Shaping a nanobody against a sigma-70 region 2 domain

The starting design is a nanobody that lies across a mostly helical face of its target, an RNA polymerase sigma-70 region 2 domain-containing protein from a Verrucomicrobiota bacterium. Every structure and binding outcome here is computed, not measured.

Target sequence: MHTEATAAQPDVSELDLVKRCQQGDTTAFDELVTRYRTRIFGMIYNMVHNEQDAWDLAQDSFVKAWKSINRFRGKSSFYTRIYRIVMNVTIDWLRKKQVKGAGTEFGYERDDRLAAQETG

Starting nanobody: QVQLVESGGGLVQPGGRLRLSCAASGFTFSSYYMQWYRQSPGTERELVAAIFPDGSSTDYGDSVKGRFTISRDNAKTTVYLEMNSLKPEDTATYYCSAVNIESMYWGRGTQVTVSS

Folding the sequences together gives this model.
């Protein structure tokens, strides 16, 4: 992993941003979103393979993070919390989609599954 | 070199049990959610189970809830799927997957066949 060669060190400023969010400072939260939105989108996109769905789930995840920011305690970083929220939101979405019927293609499984679940 | 190597698949009778393992290497295992997916002939790949990096929480597809148990051993960098009360409908290739904010990885899969 070379993400840290780019000064991706978690620092005291992220803890300060969280504290300011807990005081209602939305500018601090905008900064947290800026730090994470592209990576959060990419993570979700890798799971759902649809740009609009991935942005919708990313937005939902950040809204949930804001609503729960006052419950962030101890040493739990924003990274740990948003990562957990994103997975919960995305897995719930995937599970619901599977229940509703023949669903979304995941990555390369199309190559192995010829014509089996055609909607046309 | 990231590797996810599934094992433990095979042929089993309805009502039987199997335990799948997925040995991981080449990445920081404890920082990844681990998942099992499956794909039956003629169907879409579906989520079977997922487990948090620290093992604190799990989630299951509705069709396997109560019958399958996902677990992980971070010291052995291995994730498991204990499958009980197997049904013909569980016949599929089972894939191990690792995901975090940076990347997503897939194993080659292991075949599970439930047939009398």
């Amino acid at each position: 992993m070379h993400t840290e060669a780019t000064a991706a060190q978690p620092d005291v400023s992220e803890l300060d941003l969280v504290k300011r969010c807990q005081q209602g400072d939305t500018t601090a939260f905008d900064e947290l979103v800026t730090r994470y939105r592209t990576r959060i989108f990419g993570m979700i996109y890798n799971m759902v393979h649809n740009e609009q769905d991935a942005w919708d789930l990313a937005q939902d995840s950040f809204v949930k993070a804001w609503k729960s920011i006052n419950r962030f305690r101890g040493k739990s970083s924003f990274y740990t919390r948003i990562y957990r929220i994103v997975m919960n939101v995305t897995i719930d979405w995937l599970r619901k989609k599977q229940v509703k019927g023949a669903g979304t293609e995941f990555g390369y499984e199309r190559d192995d599954r010829l014509a089996a679940q055609e909607t046309g | 070199q990231v590797q996810l190597v599934e094992s433990g698949g095979g042929l089993v009778q309805p009502g039987g049990r199997l335990r799948l393992s997925c040995a991981a290497s080449g990445f920081t295992f404890s920082s990844y959610y681990m998942q099992w997916y499956r794909q039956s002939p003629g169907t879409e790949r579906e989520l079977v189970a997922a487990i948090f990096p620290d093992g604190s929480s799990t989630d299951y597809g509705d069709s396997v809830k109560g019958r399958f148990t996902i677990s992980r051993d971070n010291a052995k960098t291995t994730v498991y799927l204990e499958m009980n009360s197997l049904k013909p409908e569980d016949t599929a290739t089972y894939y191990c997957s690792a995901v975090n904010i940076e990347s997503m990885y897939w194993g080659r899969g292991t075949q599970v066949t439930v047939s009398s």

Residues are numbered sequentially along each chain, not by an antibody scheme. The binder's Ser31, Tyr33 and Val99 make backbone hydrogen bonds to the target's Tyr83. In the CDR3 loop, Ile101 nestles among the target's Arg39, Ile40, Met43 and Tyr79, while Met104 lies against its Asn46 and Met47. CDR2 meets the target's Arg84 and Ile91, and the framework reaches toward its Arg95 and Gln98.

The first variant pairs Ser31Asn in CDR1 with Ile101Pro in CDR3, and is predicted to leave the interaction about where it was. Asn31 makes no lasting contact, and Pro101 gives up the target's Arg39 and Ile40 while gaining Tyr83. The binder shifts and loses backbone hydrogen bonds to Tyr83, so the contacts do not explain the tie. The starting design stays.

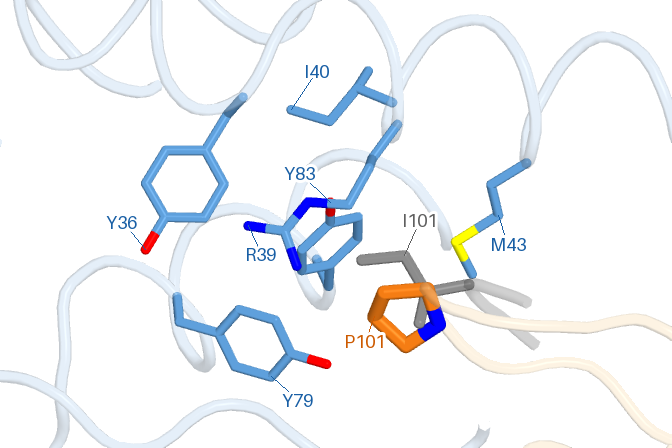
Ile101Pro near the target's Ile40, Met43 and Tyr79, with the old side chain gray, the new one orange and target residues blue. In every panel, a dashed line is a polar contact in that particular model; the text goes by what most predictions agree on, which may be fewer bonds.

With Tyr33Lys in CDR1, the binder is a far weaker predicted hit than the starting design. Tyr33 rested against the target's Met87, and the lysine version finds no reliable placement. A flexible, charged chain is probably a poor substitute for a ring beside that greasy methionine.

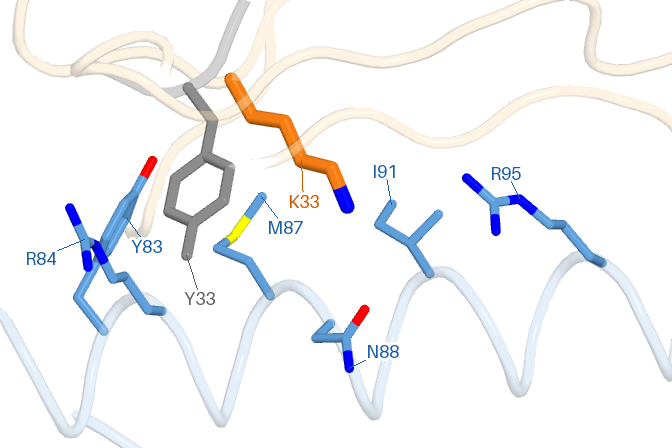
Tyr33Lys with the target's Tyr83, Arg84 and Met87.

If the binder takes Tyr33Ile along with Ser56Arg in CDR2, the complex is expected to form less readily. No convincing arrangement emerges. Isoleucine lacks the flat face that tyrosine offered Met87, and arginine puts positive charge where serine grazed the target's Arg84. Either could be responsible.

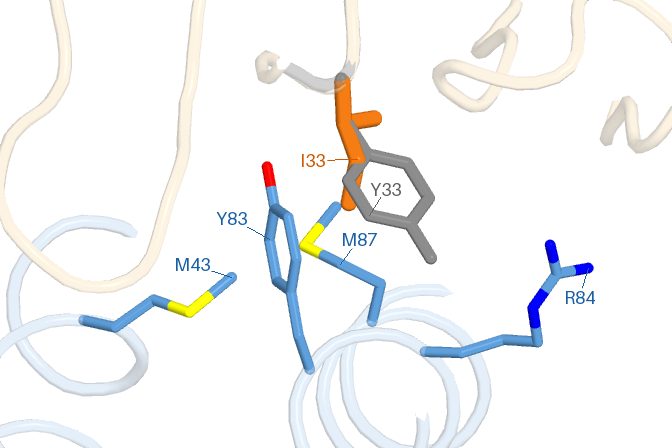
Tyr33Ile overlaid on the earlier pose, near the target's Tyr83 and Met87.

The complex bearing Tyr33His is likely about as tight as the starting one. Histidine keeps the backbone hydrogen bond and the Met87 contact, and also leans on the target's Tyr83 with an added hydrogen bond. The binder moves and its Ser31 loses its own bond to Tyr83. A different ring seems acceptable here, but the swap is not kept.

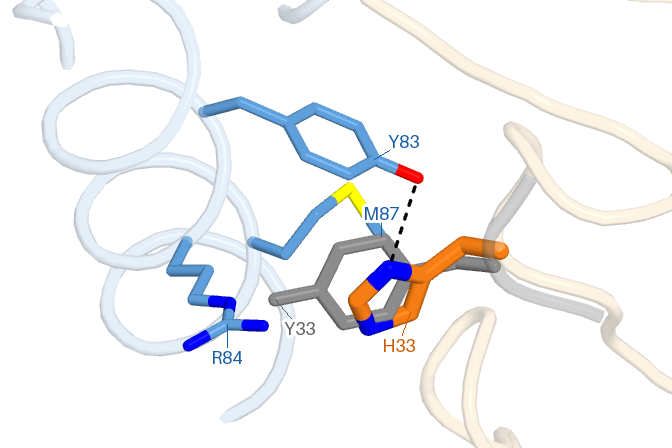
Tyr33His beside the target's Tyr83 and Met87.

In the presence of Ser31Gly and Tyr32Phe, both in CDR1, predicted binding appears unaffected. Despite some repositioning, Gly31 still bonds to the target's Tyr83 through its backbone, which needs no side chain. Phe32 only brushes Tyr83, as tyrosine did. The starting design remains the best so far.

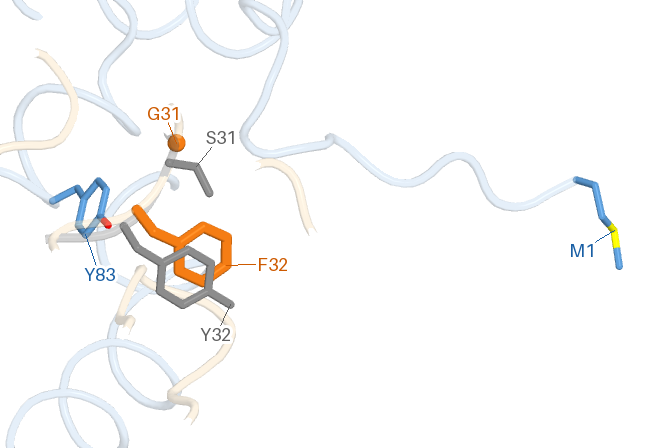
Ser31Gly and Tyr32Phe with the target's Met1 and Tyr83.

Tyr32Arg is predicted to weaken the interaction sharply. The binder no longer has a dependable position on the target. Tyr32's faint contact with Tyr83 cannot explain so large a loss, though the ring may help support its own loop.

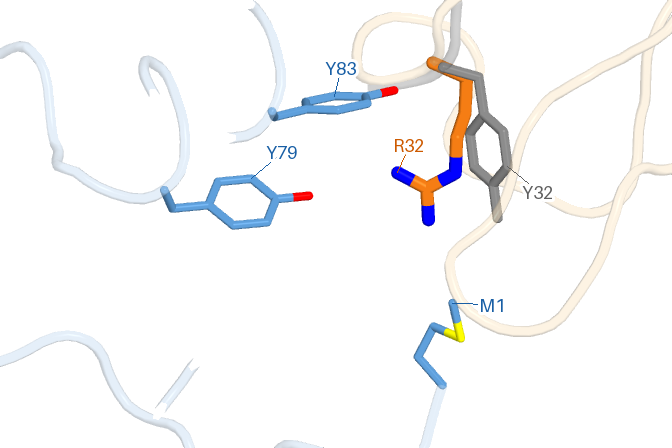
Tyr32Arg overlaid on the earlier pose, with the target's Tyr79 and Tyr83.

Combining Ser31Ala and Tyr32Ile with the CDR3 swaps Asn100Pro and Ile101Val gives a weaker predicted hit. Its placement is uncertain. Proline constrains the backbone where Asn100 met the target's Tyr83, and valine has less reach toward Ile40 and Met43, but no single swap can be blamed.

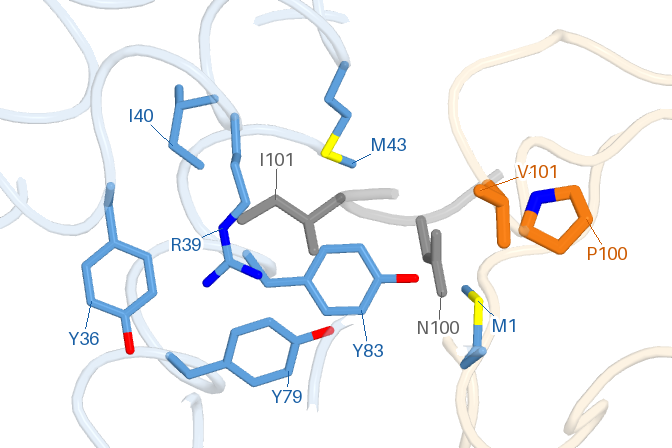
Ile101Val and Asn100Pro overlaid on the earlier pose, near the target's Ile40, Met43 and Tyr83.

With Asn100Lys alone, the complex should form less readily, according to the prediction. Asparagine sat against the target's Tyr83, whereas the lysine variant has no trustworthy pose. A long, positive side chain may be awkward in that spot.

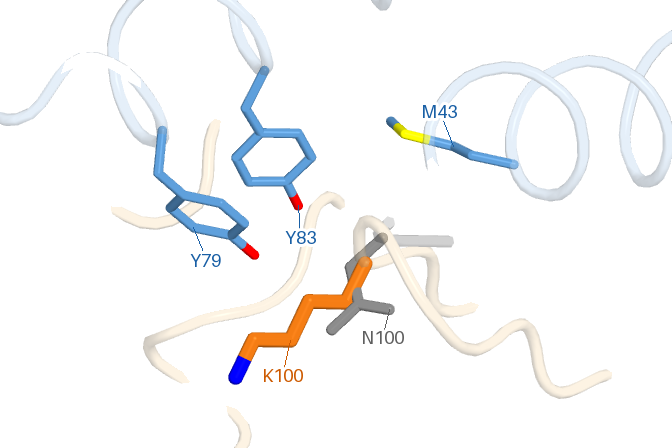
Asn100Lys near the target's Met43, Tyr79 and Tyr83.

The complex carrying Tyr33Trp and Ile101Leu is predicted to be tighter than the starting one. As the binder resettles, Trp33 keeps the backbone hydrogen bond and spreads across the target's Tyr83, Met87 and Ile91. Leu101 trades Arg39 for Tyr83 while holding Ile40, Met43 and Tyr79. The larger ring plausibly covers more hydrophobic surface, although the credit belongs to the pair. Both swaps go forward in the new best design so far.

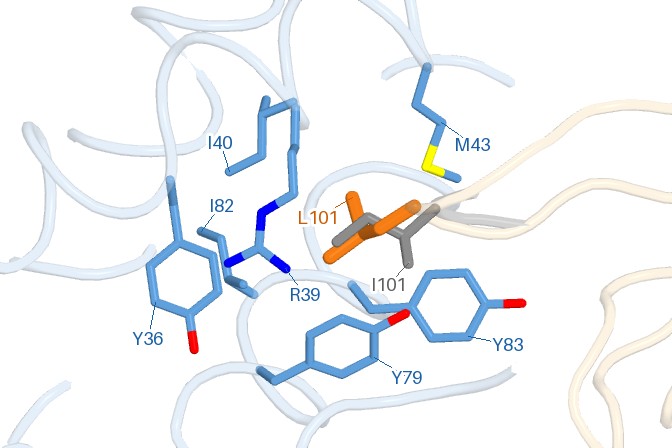
Ile101Leu among the target's Ile40, Met43, Tyr79 and Tyr83.

When Tyr32Phe is combined with Asp59Gly in CDR2, modelled binding appears greatly diminished. No credible pose remains. In the best design so far, Asp59 touches the target's Ile91 and forms a salt bridge with Arg95, and glycine has no side chain for either job. Since Phe32 was tolerated earlier, Gly59 is the likelier cause.

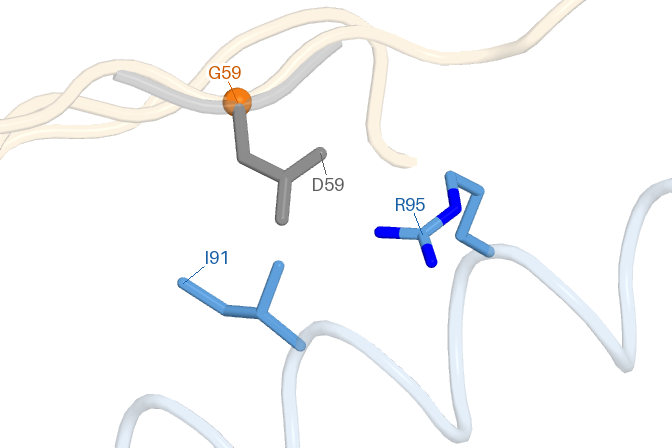
Asp59Gly overlaid on the earlier pose, beside the target's Ile91 and Arg95.

Met104Gln in CDR3 greatly weakens the predicted interaction. Methionine lay against the target's Asn46 and Met47. Glutamine is similar in length and more polar, but with no settled structure to inspect, the reason it fares so badly is unclear.

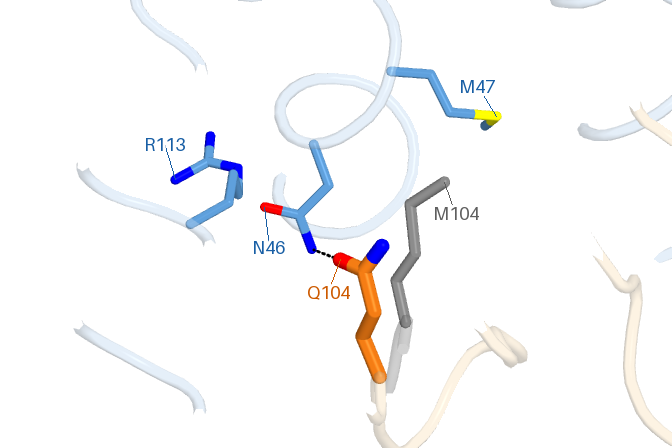
Met104Gln with the target's Asn46 and Met47.

With Phe52Asp in CDR2, the binder is a stronger predicted hit than the best design so far. Phenylalanine rested against the target's Arg84, and aspartate forms a salt bridge with it. Opposite charge seems to suit this arginine better than a ring does. The binder also adjusts, bringing its framework Glu44 against the target's Glu105. Asp52 is carried forward.

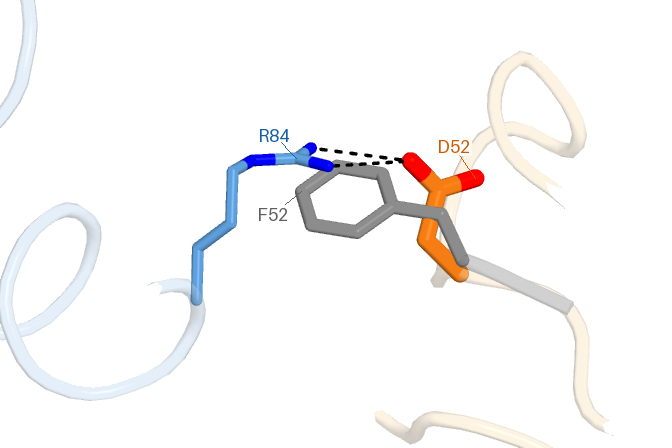
Phe52Asp next to the target's Arg84.

If the binder then takes Met104His, its complex is expected to form about as readily. Histidine lets go of the target's Met47 but stays against Asn46 and hydrogen bonds to it, perhaps an even exchange. The binder shifts, and the Glu44 contact with Glu105 disappears. Met104 stays for now.

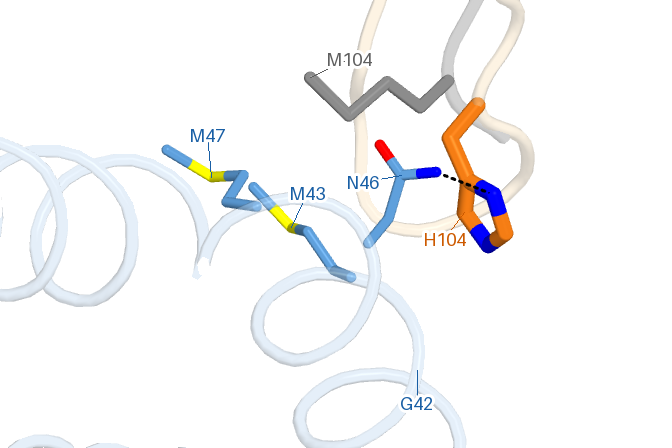
Met104His near the target's Asn46 and Met47.

The complex bearing Glu102Pro and Met104Tyr, both in CDR3, is likely far looser than that of the best design so far. It cannot be modelled with confidence. Proline removes the charge behind Glu102's salt bridge to the target's Arg39, and tyrosine adds bulk beside Asn46 and Met47. Both are plausible costs.

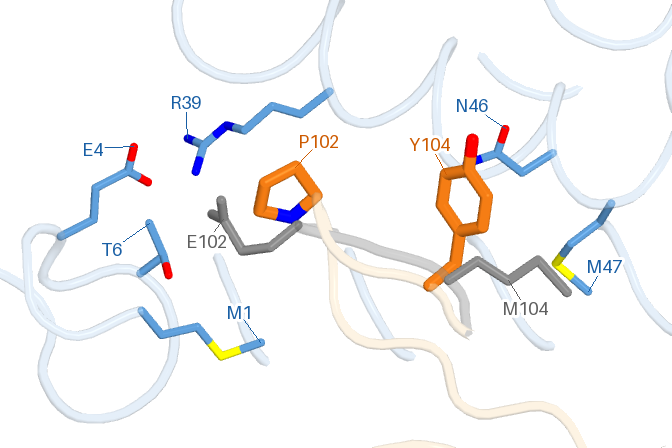
Met104Tyr and Glu102Pro overlaid on the earlier pose, with the target's Arg39, Asn46 and Met47.

With Gln35Ile at the end of CDR1, plus Leu101Ile, Glu102Asp and Met104His, predicted binding appears enhanced. The restored Ile101 adds the target's Arg39 to the contacts leucine made with Tyr36, Ile40, Met43, Tyr79 and Tyr83. Asp102 keeps the Arg39 salt bridge on a shorter side chain, His104 meets Asn46, and Ile35 only skims Met47 and Met87, as glutamine did. The binder moves, and its Glu44 and Leu47 lose contact with Glu105 and Ile91, respectively. His104 alone was neutral, so the gain probably involves the other swaps. All four enter the best design so far.

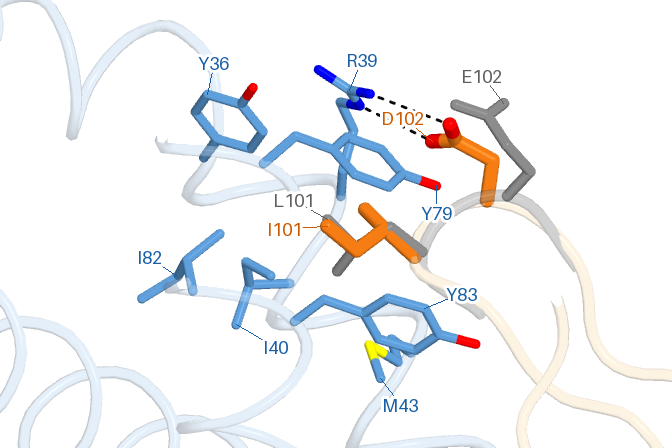
Leu101Ile and Glu102Asp with the target's Tyr36, Arg39, Ile40 and Met43.

Together, Ile101His and Asp102Tyr are predicted to weaken the interaction severely. His101 leaves the target's Tyr36, Arg39, Ile40 and Met43 for Tyr79, Thr80 and Tyr83, with a backbone hydrogen bond to Tyr79. Tyr102 also lies against Tyr79, and the Arg39 salt bridge is gone. In the altered pose, the binder's Val99 loses Met43 and Ser31 loses its bond to Tyr83. The new contacts apparently cannot replace a filled hydrophobic patch and a charge pair.

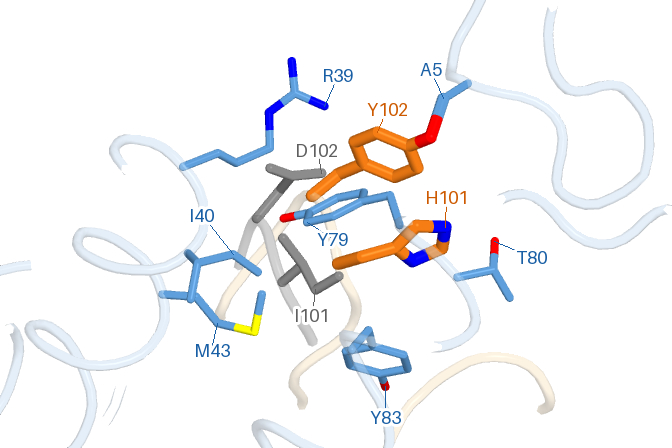
Ile101His and Asp102Tyr near the target's Arg39, Tyr79, Thr80 and Tyr83.

A binder with Tyr32Val and the CDR2 swaps Ala50Arg, Pro53Arg and Asp59Ser is a much weaker predicted hit. It has no well-defined position. Arginine may crowd the target's Ile91 where small Ala50 sat, and serine cannot form Asp59's salt bridge to Arg95. Added positive charge probably suits this arginine-bearing surface poorly, though the effects cannot be separated.

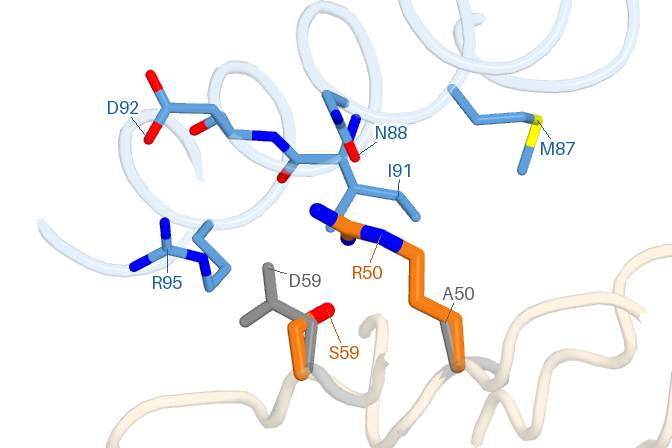
Asp59Ser and Ala50Arg overlaid on the earlier pose, near the target's Ile91 and Arg95.

Given Ile35Leu and Pro53Gly, the complex is expected to form far less readily. Leu35 skims the target's Met47 and Met87 just as isoleucine did, and Gly53 loses only a glancing contact with Tyr83. These small changes do not account for the drop. One possibility is that proline keeps CDR2 in shape.

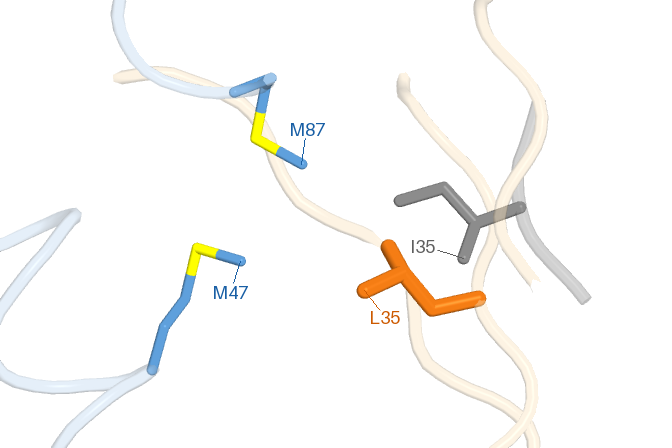
Ile35Leu beside the target's Met47 and Met87.

The complex with Tyr32Ile, Trp33Met, Asp59Glu and His104Thr is predicted to be looser than that of the best design so far. Met33 retains its backbone hydrogen bond and the target's Met87, but no longer covers Tyr83 or Ile91. Thr104 hardly reaches Asn46, Ile32 remains peripheral, and Glu59 preserves the Ile91 contact and Arg95 salt bridge. The binder shifts, and its Ser31, Asn100 and Ile101 lose their hold on Tyr83. That broad retreat from Tyr83 may explain the result.

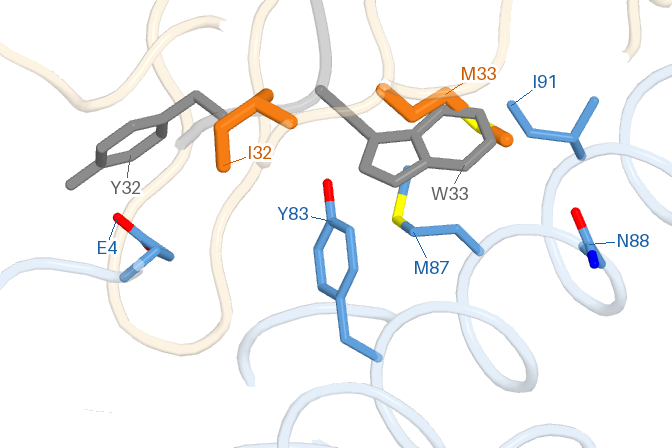
Trp33Met and Tyr32Ile with the target's Tyr83, Met87 and Ile91.

The best design overall carries Tyr33Trp, Gln35Ile, Phe52Asp, Glu102Asp and Met104His, with position 101 back at isoleucine. It is predicted to bind far better than the starting design, and its interface is modelled with confidence.

Final nanobody: QVQLVESGGGLVQPGGRLRLSCAASGFTFSSYWMIWYRQSPGTERELVAAIDPDGSSTDYGDSVKGRFTISRDNAKTTVYLEMNSLKPEDTATYYCSAVNIDSHYWGRGTQVTVSS

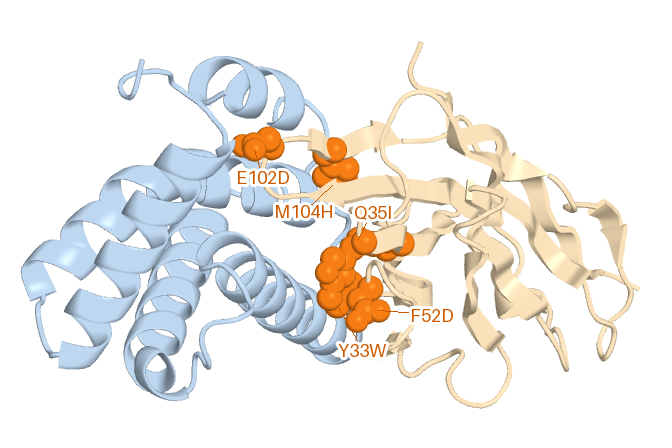
The final complex, with the target pale blue, the binder pale orange and side chains that differ from the start as orange spheres.

The predictions favor a binder that covers the target's hydrophobic helical surface and answers the arginines around it with acids. That means a broad aromatic side chain at binder position 33, with tryptophan spanning Tyr83, Met87 and Ile91, and a branched hydrophobic one such as isoleucine at 101, facing Ile40, Met43 and Tyr79. The target's Tyr83 is the hub, taking backbone hydrogen bonds from binder positions 31, 33 and 99.

At the edges, the favored designs keep an acid at 102 for the target's Arg39 and at 59 for its Arg95. Aspartate at 52 also helped, although its bridge to Arg84 is not among the final design's main contacts. Methionine or histidine suits position 104, beside Asn46.

The predictions argue against lysine at 33 or 100, arginine at 32 and glutamine at 104. More tentatively, because the swaps came in groups, they discourage removing the acids at 59 and 102, adding arginines to CDR2, or replacing the lightly contacting Pro53.